Biochemist: The target is a general stress protein from Bacillales, and the binder is a nanobody.

Target sequence: MQRIKTGEEWGKIVKQSKDQPILLLKFSMTCISSISALNEFKALNTNLLKYLVIVQMERDVSNSIEKELGVKHESPQFLILLNGKGIWQATHYKIKRTLLAEAIHAYVN

Starting design: QLQLVESGGGLVQAGGSMRLSCAASRNFPITSIGWHRQAPGKQRELVAKIVLGRPIYADSVKGRFTISRDNTKNTVYLQMNSLKVEDTAVYYCAAFDVSEIEFYWGQGTQVTVSS

This is the structural model for those sequences.
Amino acid sequence: MQRIKTGEEWGKIVKQSKDQPILLLKFSMTCISSISALNEFKALNTNLLKYLVIVQMERDVSNSIEKELGVKHESPQFLILLNGKGIWQATHYKIKRTLLAEAIHAYVN
Amino acid sequence: QLQLVESGGGLVQAGGSMRLSCAASRNFPITSIGWHRQAPGKQRELVAKIVLGRPIYADSVKGRFTISRDNTKNTVYLQMNSLKVEDTAVYYCAAFDVSEIEFYWGQGTQVTVSS
Repeated sequence: MQRIKTGEEWGKIVKQSKDQPILLLKFSMTCISSISALNEFKALNTNLLKYLVIVQMERDVSNSIEKELGVKHESPQFLILLNGKGIWQATHYKIKRTLLAEAIHAYVN
Repeated sequence: QLQLVESGGGLVQAGGSMRLSCAASRNFPITSIGWHRQAPGKQRELVAKIVLGRPIYADSVKGRFTISRDNTKNTVYLQMNSLKVEDTAVYYCAAFDVSEIEFYWGQGTQVTVSS
């Protein structure tokens, strides 16, 4: 699991999403449900690349995700990114490893 | 591993004051540190935290509680004034280590407010 710190890194990840689905968590240091979401995301067993955006530290990246993917900003927010599009999402307490695994299975096979 | 050690809890009369301390076992880039509490039969809730130097408070404690940090001692403080029976809980220190992408919790300190 790697952090996205810059718009340049975000741009590379969008390009990588043309070759494979990518997993993204937008996470907030001020929200207690983000603690639970981070733990579920870290525990998720997958071969897909996992990326993290810390909203308070990488605000420009968080804004780019909302604008470029056409998704309403939420935190915590899990996204499956494919071909530069957010093809599935879960937010807040819905970020559970079982639901995330089911979504990955549906879209990644 | 980062260890967080709370101190300063105990018994206090309603309307009284108490100061909690949380000492971190080592220096590290702390991006979020503060206090949560858990009353019997309830879920753990935010009390106050400092995120990137900015204090944030739960509505239930605004104006009564003050969070501060002593950067020279790796210590965060919670000054609790005008205490109410509803403030009775175990108070937990919590910090986010951005380098490890991990939350750390103290073992908690009991605060009991008697009428």

How does the nanobody sit?

Structural biologist: All the structures and binding effects here come from computational prediction, not laboratory measurement. Numbering is sequential along each chain, without an antibody scheme.

The binder's Thr31 and Ser32 in CDR1 and Lys49, Val51 and Leu52 in CDR2 gather around target Met29. CDR3 lays Phe96, Ile101 and Phe103 across a hydrophobic surface that includes target Phe27, Ile35, Leu38 and Ile54, while binder Glu102 pairs with target Lys42. This design is our baseline until a variant beats it.

Biochemist: Take valine 51 to isoleucine with phenylalanine 103 to aspartate. Stronger or weaker?

Structural biologist: Far weaker in the prediction, with no reliable pose. Val51 originally touches target Met29 and Thr30, and Phe103 covers target Phe27, Ile35 and Leu38. A charge probably suits that greasy patch poorly, though either mutation could contribute.

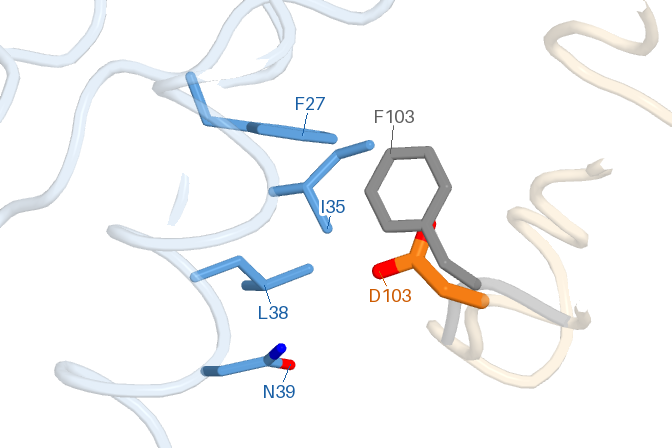
Phenylalanine 103 to aspartate, overlaid on the earlier pose near target Phe27, Ile35 and Leu38, with the old side chain gray, the new orange and target residues blue. Only one of the repeated predictions is pictured each time, with dashes for its possible hydrogen bonds; the text follows the consensus of the predictions, so the two can differ.

Biochemist: I only have budget for improvements. Does leucine 52 to phenylalanine with phenylalanine 103 to tryptophan qualify?

Structural biologist: It doesn't; predicted binding falls sharply. Binder Leu52 normally rests against target Met29, Gln56 and Met57. Both mutations add bulk at the interface, but the placement becomes too uncertain to blame either.

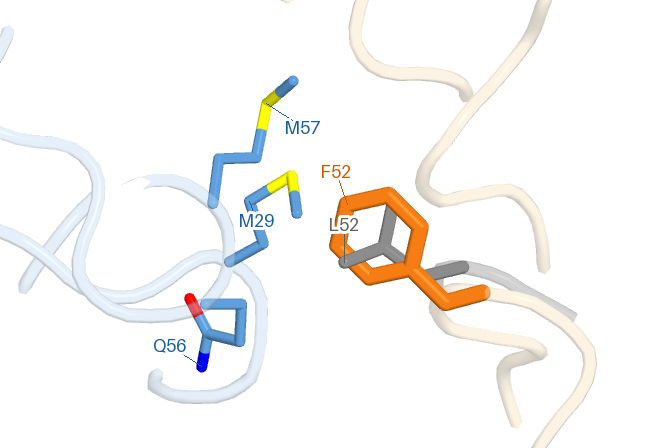
Leucine 52 to phenylalanine beside target Met29, Gln56 and Met57.

Biochemist: Is phenylalanine 96 to leucine tighter or looser than the baseline?

Structural biologist: Much looser, as modelled. The ring lies against target Phe27, Met29 and Ile54, and with leucine no dependable pose emerges. Hydrophobicity alone seems insufficient.

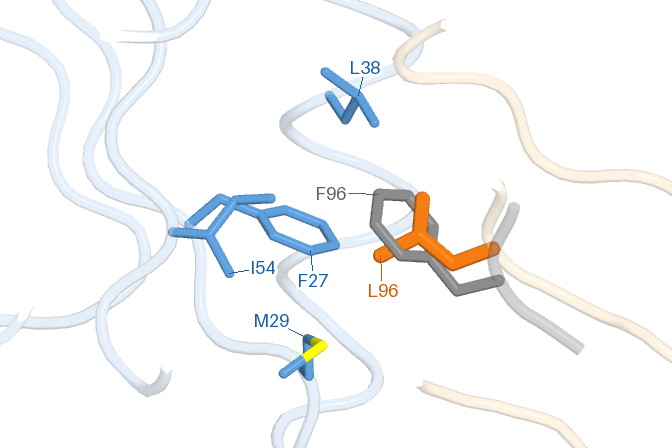
Phenylalanine 96 to leucine among target Phe27, Met29 and Ile54.

Biochemist: Does phenylalanine 96 to methionine make a stronger binder?

Structural biologist: No, it is predicted to be far weaker, again without a settled pose. A flexible chain probably cannot replace the flat ring against target Phe27.

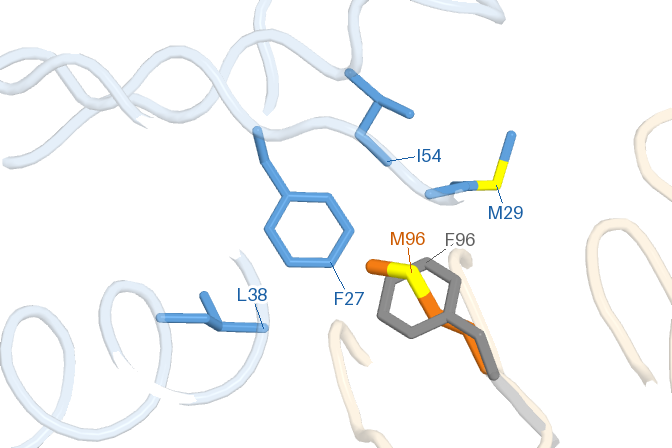
Phenylalanine 96 to methionine among target Phe27, Met29 and Ile54.

Biochemist: Does threonine 31 to serine with glutamate 100 to glycine reduce binding?

Structural biologist: Yes, computed binding drops. Position 31 keeps target Met29 but loses Met57, while position 100 only grazes target Lys42 either way. The missing methyl or a floppier CDR3 could be responsible.

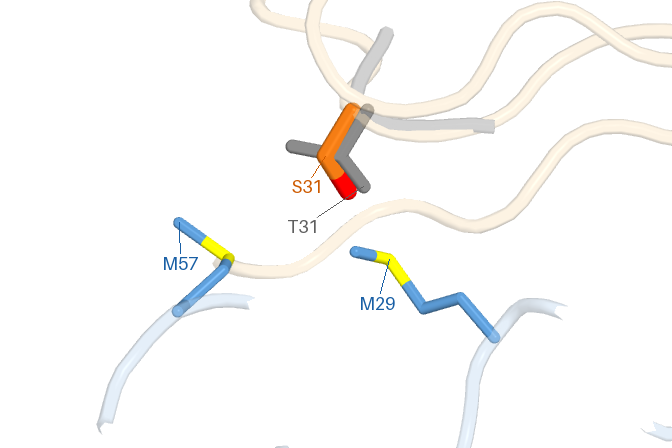
Threonine 31 to serine near target Met29 and Met57.

Biochemist: Is phenylalanine 103 to alanine predicted to improve on the baseline?

Structural biologist: No, it is roughly equal, so phenylalanine stays. Alanine keeps target Ile35 and gives up Phe27 and Leu38, suggesting that those contacts are dispensable from this position.

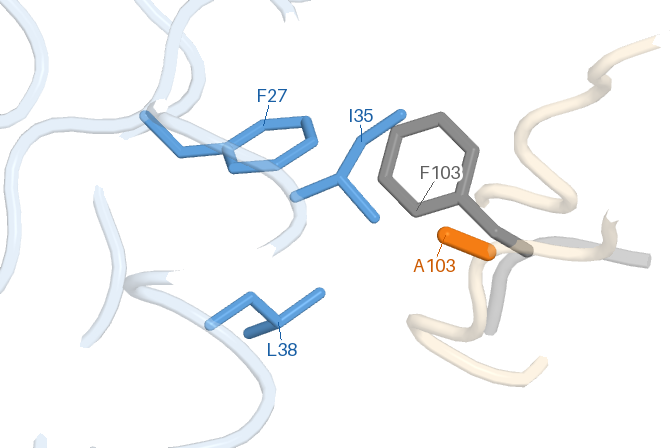
Phenylalanine 103 to alanine near target Phe27, Ile35 and Leu38.

Biochemist: Pick the word for isoleucine 56 to valine with glutamate 102 to glutamine: stronger or weaker?

Structural biologist: Stronger, by prediction, and both mutations enter the baseline. Position 56 lets go of target Thr30, and the salt bridge to target Lys42 becomes a hydrogen bond. Binder Val51, Phe103 and Trp105 gain target Gln56, Met29 and Ile32, respectively. The nanobody may settle better, but I can't credit either mutation alone.

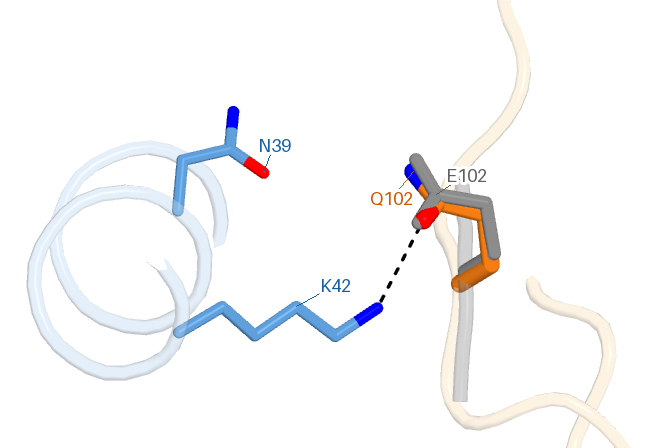
Glutamate 102 to glutamine near target Asn39 and Lys42.

Biochemist: Does phenylalanine 96 to leucine with valine 98 to isoleucine earn a place in my budget?

Structural biologist: It doesn't; expected binding plunges, and the pose is unresolved. Val98 touches target Met57 in the baseline, and enlarging it fails to make up for the missing ring at 96.

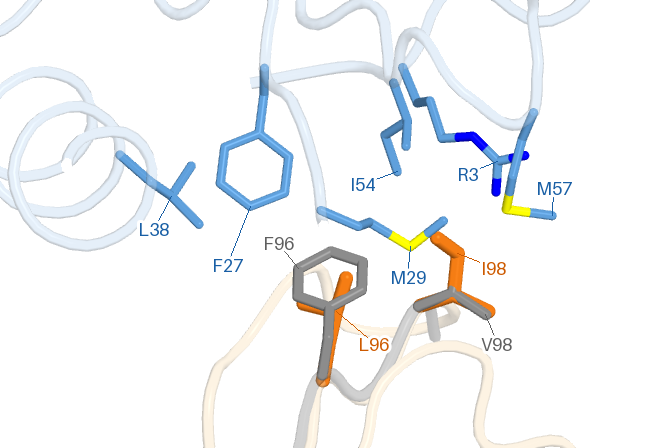
Phenylalanine 96 to leucine and valine 98 to isoleucine near target Phe27, Met29, Ile54 and Met57.

Biochemist: And phenylalanine 28 to aspartate, tighter or looser?

Structural biologist: Tighter in the model, so it is carried forward. Neither residue at this CDR1 position holds a steady target contact. Elsewhere, binder Ile101 gains packing against target Lys42, while binder Thr31 and Val51 lose target Met57 and Thr30. These shifts don't readily explain the gain.

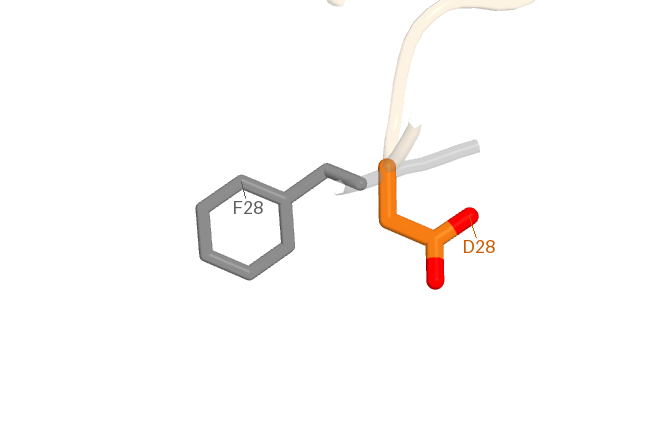
Phenylalanine 28 to aspartate, with no target residue close enough to draw.

Biochemist: Is the phenylalanine 96 to tyrosine variant stronger?

Structural biologist: No, it is computed to be far weaker, with no trustworthy pose. The ring survives, but its new hydroxyl may lack room or a polar partner among target Phe27, Met29 and Ile54.

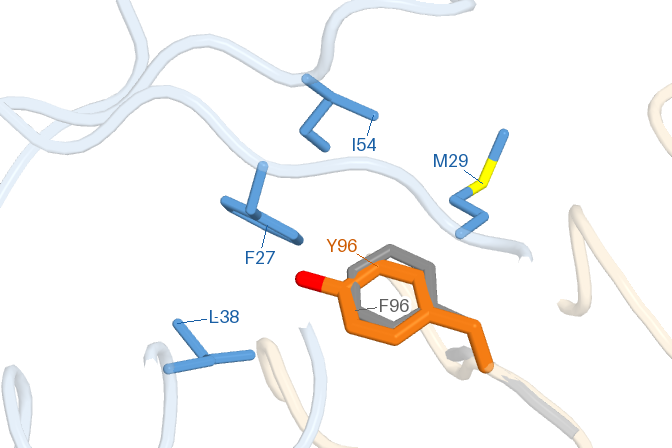
Phenylalanine 96 to tyrosine, overlaid on the earlier pose near target Phe27, Met29 and Ile54.

Biochemist: Does phenylalanine 96 to isoleucine reduce binding?

Structural biologist: Yes, the predicted loss is large and the placement uncertain. A branched aliphatic chain presumably cannot fill the site as phenylalanine does.

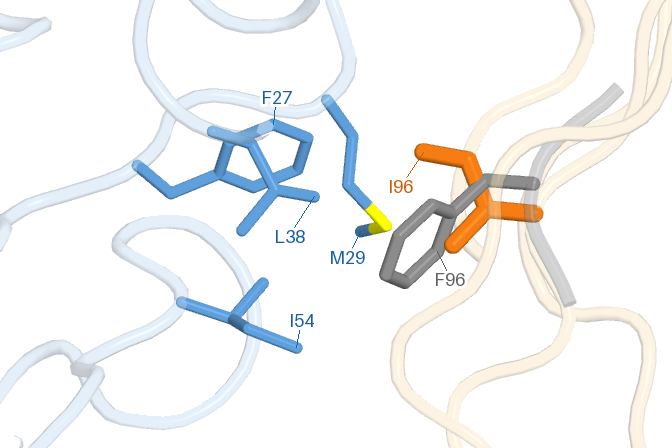
Phenylalanine 96 to isoleucine among target Phe27, Met29 and Ile54.

Biochemist: Is leucine 52 to proline with glutamate 100 to aspartate an expected improvement?

Structural biologist: No, a step backward. Proline keeps target Met29 but loses Gln56 and Met57, while position 100 still just brushes target Lys42. Lost CDR2 packing is a plausible cause, although the mutations aren't separated.

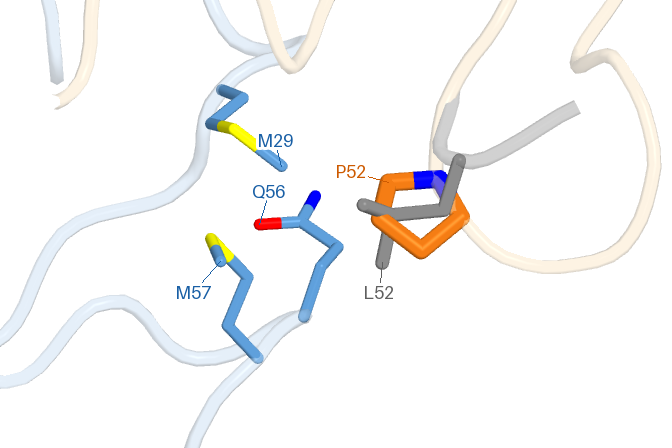
Leucine 52 to proline beside target Met29, Gln56 and Met57.

Biochemist: Stronger or weaker for phenylalanine 103 to tyrosine?

Structural biologist: Weaker, as predicted. Tyrosine retains target Phe27, Ile35 and Leu38 but loses Met29, and binder Ser32 loses its hydrogen bond to that methionine's backbone. Accommodating the hydroxyl may nudge the interface.

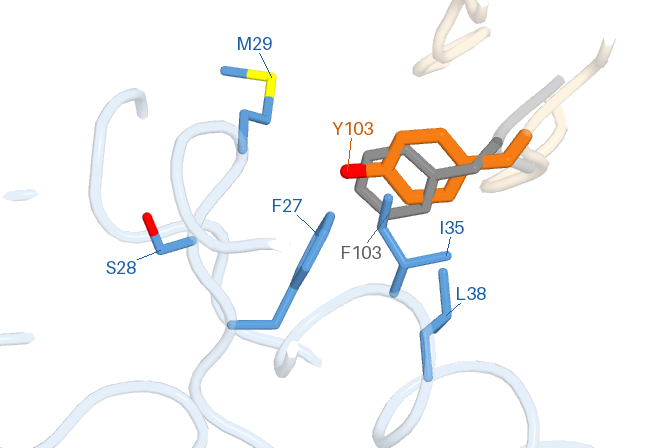
Phenylalanine 103 to tyrosine near target Phe27, Met29, Ile35 and Leu38.

Biochemist: Does aspartate 28 to serine qualify as an improvement?

Structural biologist: It doesn't; modelled binding is flat, and aspartate stays. Neither engages the target, so the earlier gain may owe more to removing phenylalanine than to adding charge.

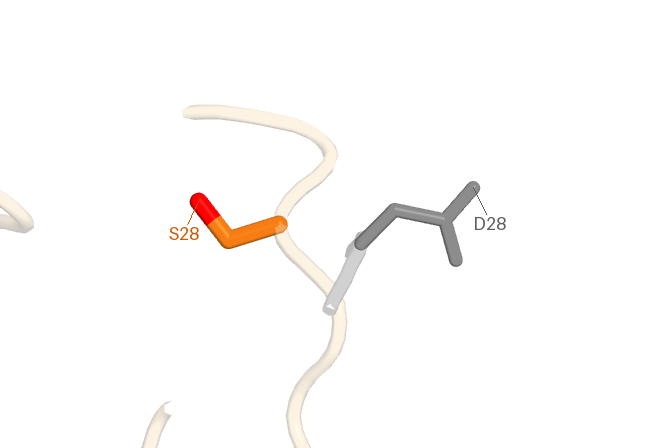
Aspartate 28 to serine, with no target residue close enough to draw.

Biochemist: Is valine 98 to tyrosine with phenylalanine 103 to valine tighter or looser?

Structural biologist: Far looser, by prediction. Tyr98 keeps target Met57 and adds Arg3, but Val103 holds only target Ile35, and binder Trp105 loses target Ile32. Since alanine at 103 is tolerated in the starting design, I can't simply blame the smaller side chain.

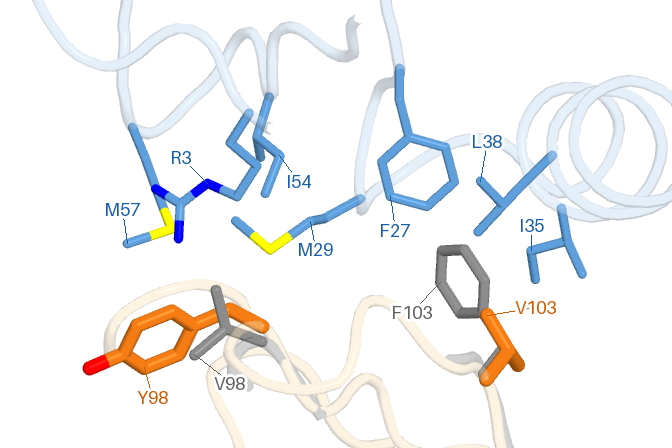
Valine 98 to tyrosine and phenylalanine 103 to valine near target Arg3, Ile35 and Met57.

Biochemist: Does phenylalanine 103 to tryptophan alone reduce binding?

Structural biologist: No, it increases predicted binding and joins the baseline. Tryptophan keeps target Met29 and Ile35 while leaving Phe27 and Leu38, and binder Lys49 gains packing and a backbone hydrogen bond with target Thr30. The larger ring may seat CDR2 better. Its earlier poor showing could reflect the accompanying phenylalanine at 52 or the different baseline.

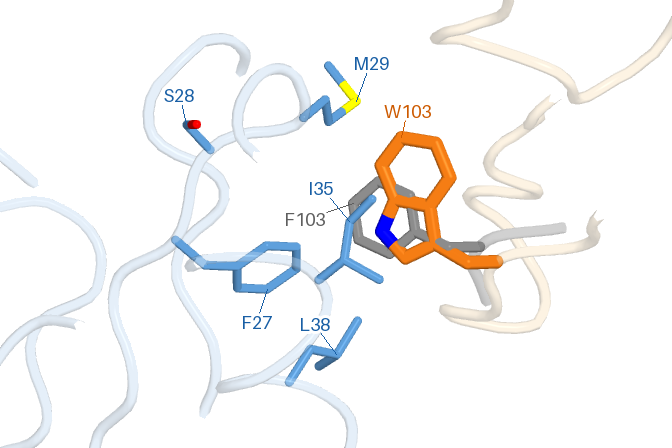
Phenylalanine 103 to tryptophan near target Phe27, Met29, Ile35 and Leu38.

Biochemist: Is glutamate 100 to serine with tryptophan 103 to serine predicted to be an advance?

Structural biologist: No, a large step backward. Position 100 stays peripheral, but Ser103 loses target Met29 and scarcely reaches Ile35. Binder Ser32 and Lys49 also lose their hydrogen bonds to the target backbone. Removing the ring is the likelier cause, though it isn't isolated.

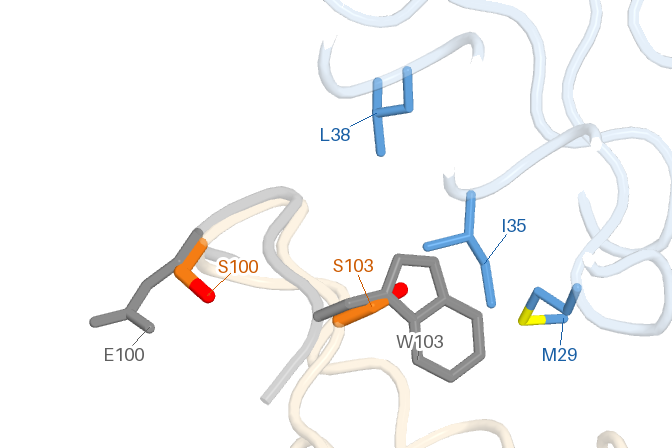
Glutamate 100 to serine and tryptophan 103 to serine, with target Met29, Ile35 and Leu38.

Biochemist: Which word fits leucine 52 to glutamate, stronger or weaker?

Structural biologist: Weaker, in the model. Glutamate keeps target Met57 but loses Met29 and Gln56. A carboxylate is probably a poor substitute for leucine beside two methionines.

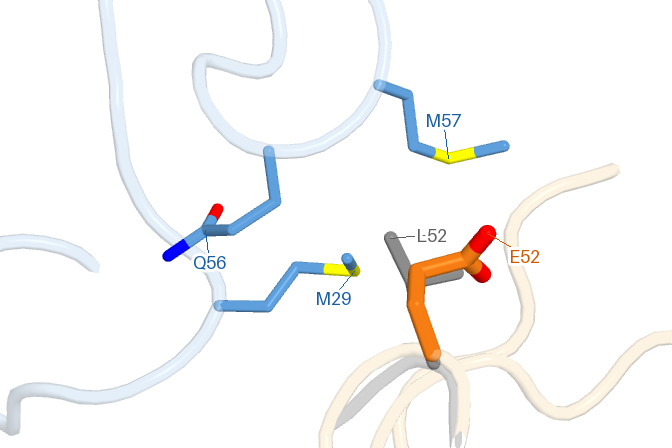
Leucine 52 to glutamate beside target Met29, Gln56 and Met57.

Biochemist: Is glutamine 102 to aspartate worth my budget?

Structural biologist: It isn't; computed binding goes down, even though a salt bridge replaces the hydrogen bond to target Lys42. The shorter reach or the cost of stripping water from the charge may outweigh the attraction.

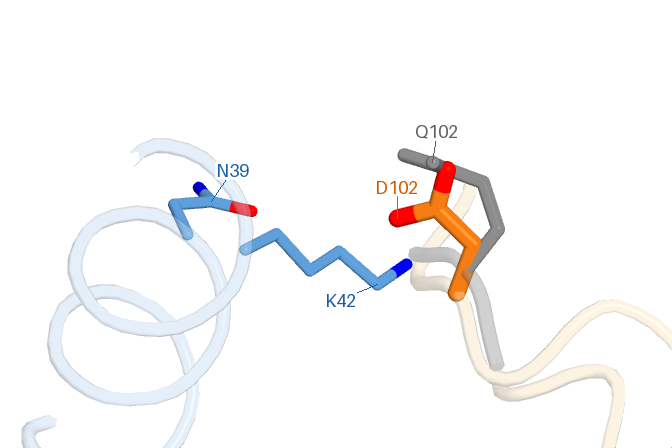
Glutamine 102 to aspartate near target Asn39 and Lys42.

Biochemist: Which design comes out best overall?

Structural biologist: This one: QLQLVESGGGLVQAGGSMRLSCAASRNDPITSIGWHRQAPGKQRELVAKIVLGRPVYADSVKGRFTISRDNTKNTVYLQMNSLKVEDTAVYYCAAFDVSEIQWYWGQGTQVTVSS

It combines phenylalanine 28 to aspartate, isoleucine 56 to valine, glutamate 102 to glutamine and phenylalanine 103 to tryptophan. It is predicted to bind far better than the start, with a confidently modelled interface.

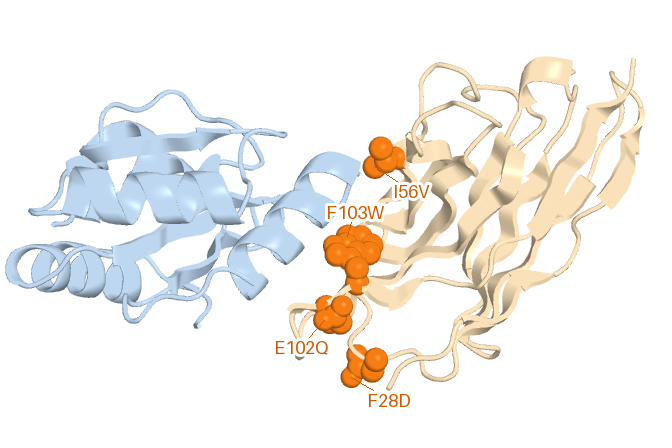
The final complex, with the target pale blue, the binder pale orange and the mutated side chains as orange spheres.

Biochemist: So what does this target want from a binder?

Structural biologist: The predictions favor closely fitted hydrophobic side chains around target Met29. The strictest preference is binder Phe96, against target Phe27, Met29 and Ile54. Leucine suits binder position 52, beside target Met29 and Met57, and tryptophan does best at 103, spanning target Met29 and Ile35. Around that core, binder Ser32 and Lys49 hydrogen-bond to the target backbone, and neutral Gln102 is favored over aspartate opposite target Lys42. Away from the interface, a small polar residue suits binder position 28.

The predictions argue against leucine, isoleucine, methionine or tyrosine at 96, glutamate at 52 and tyrosine at 103, and against assuming that a salt bridge beats a hydrogen bond.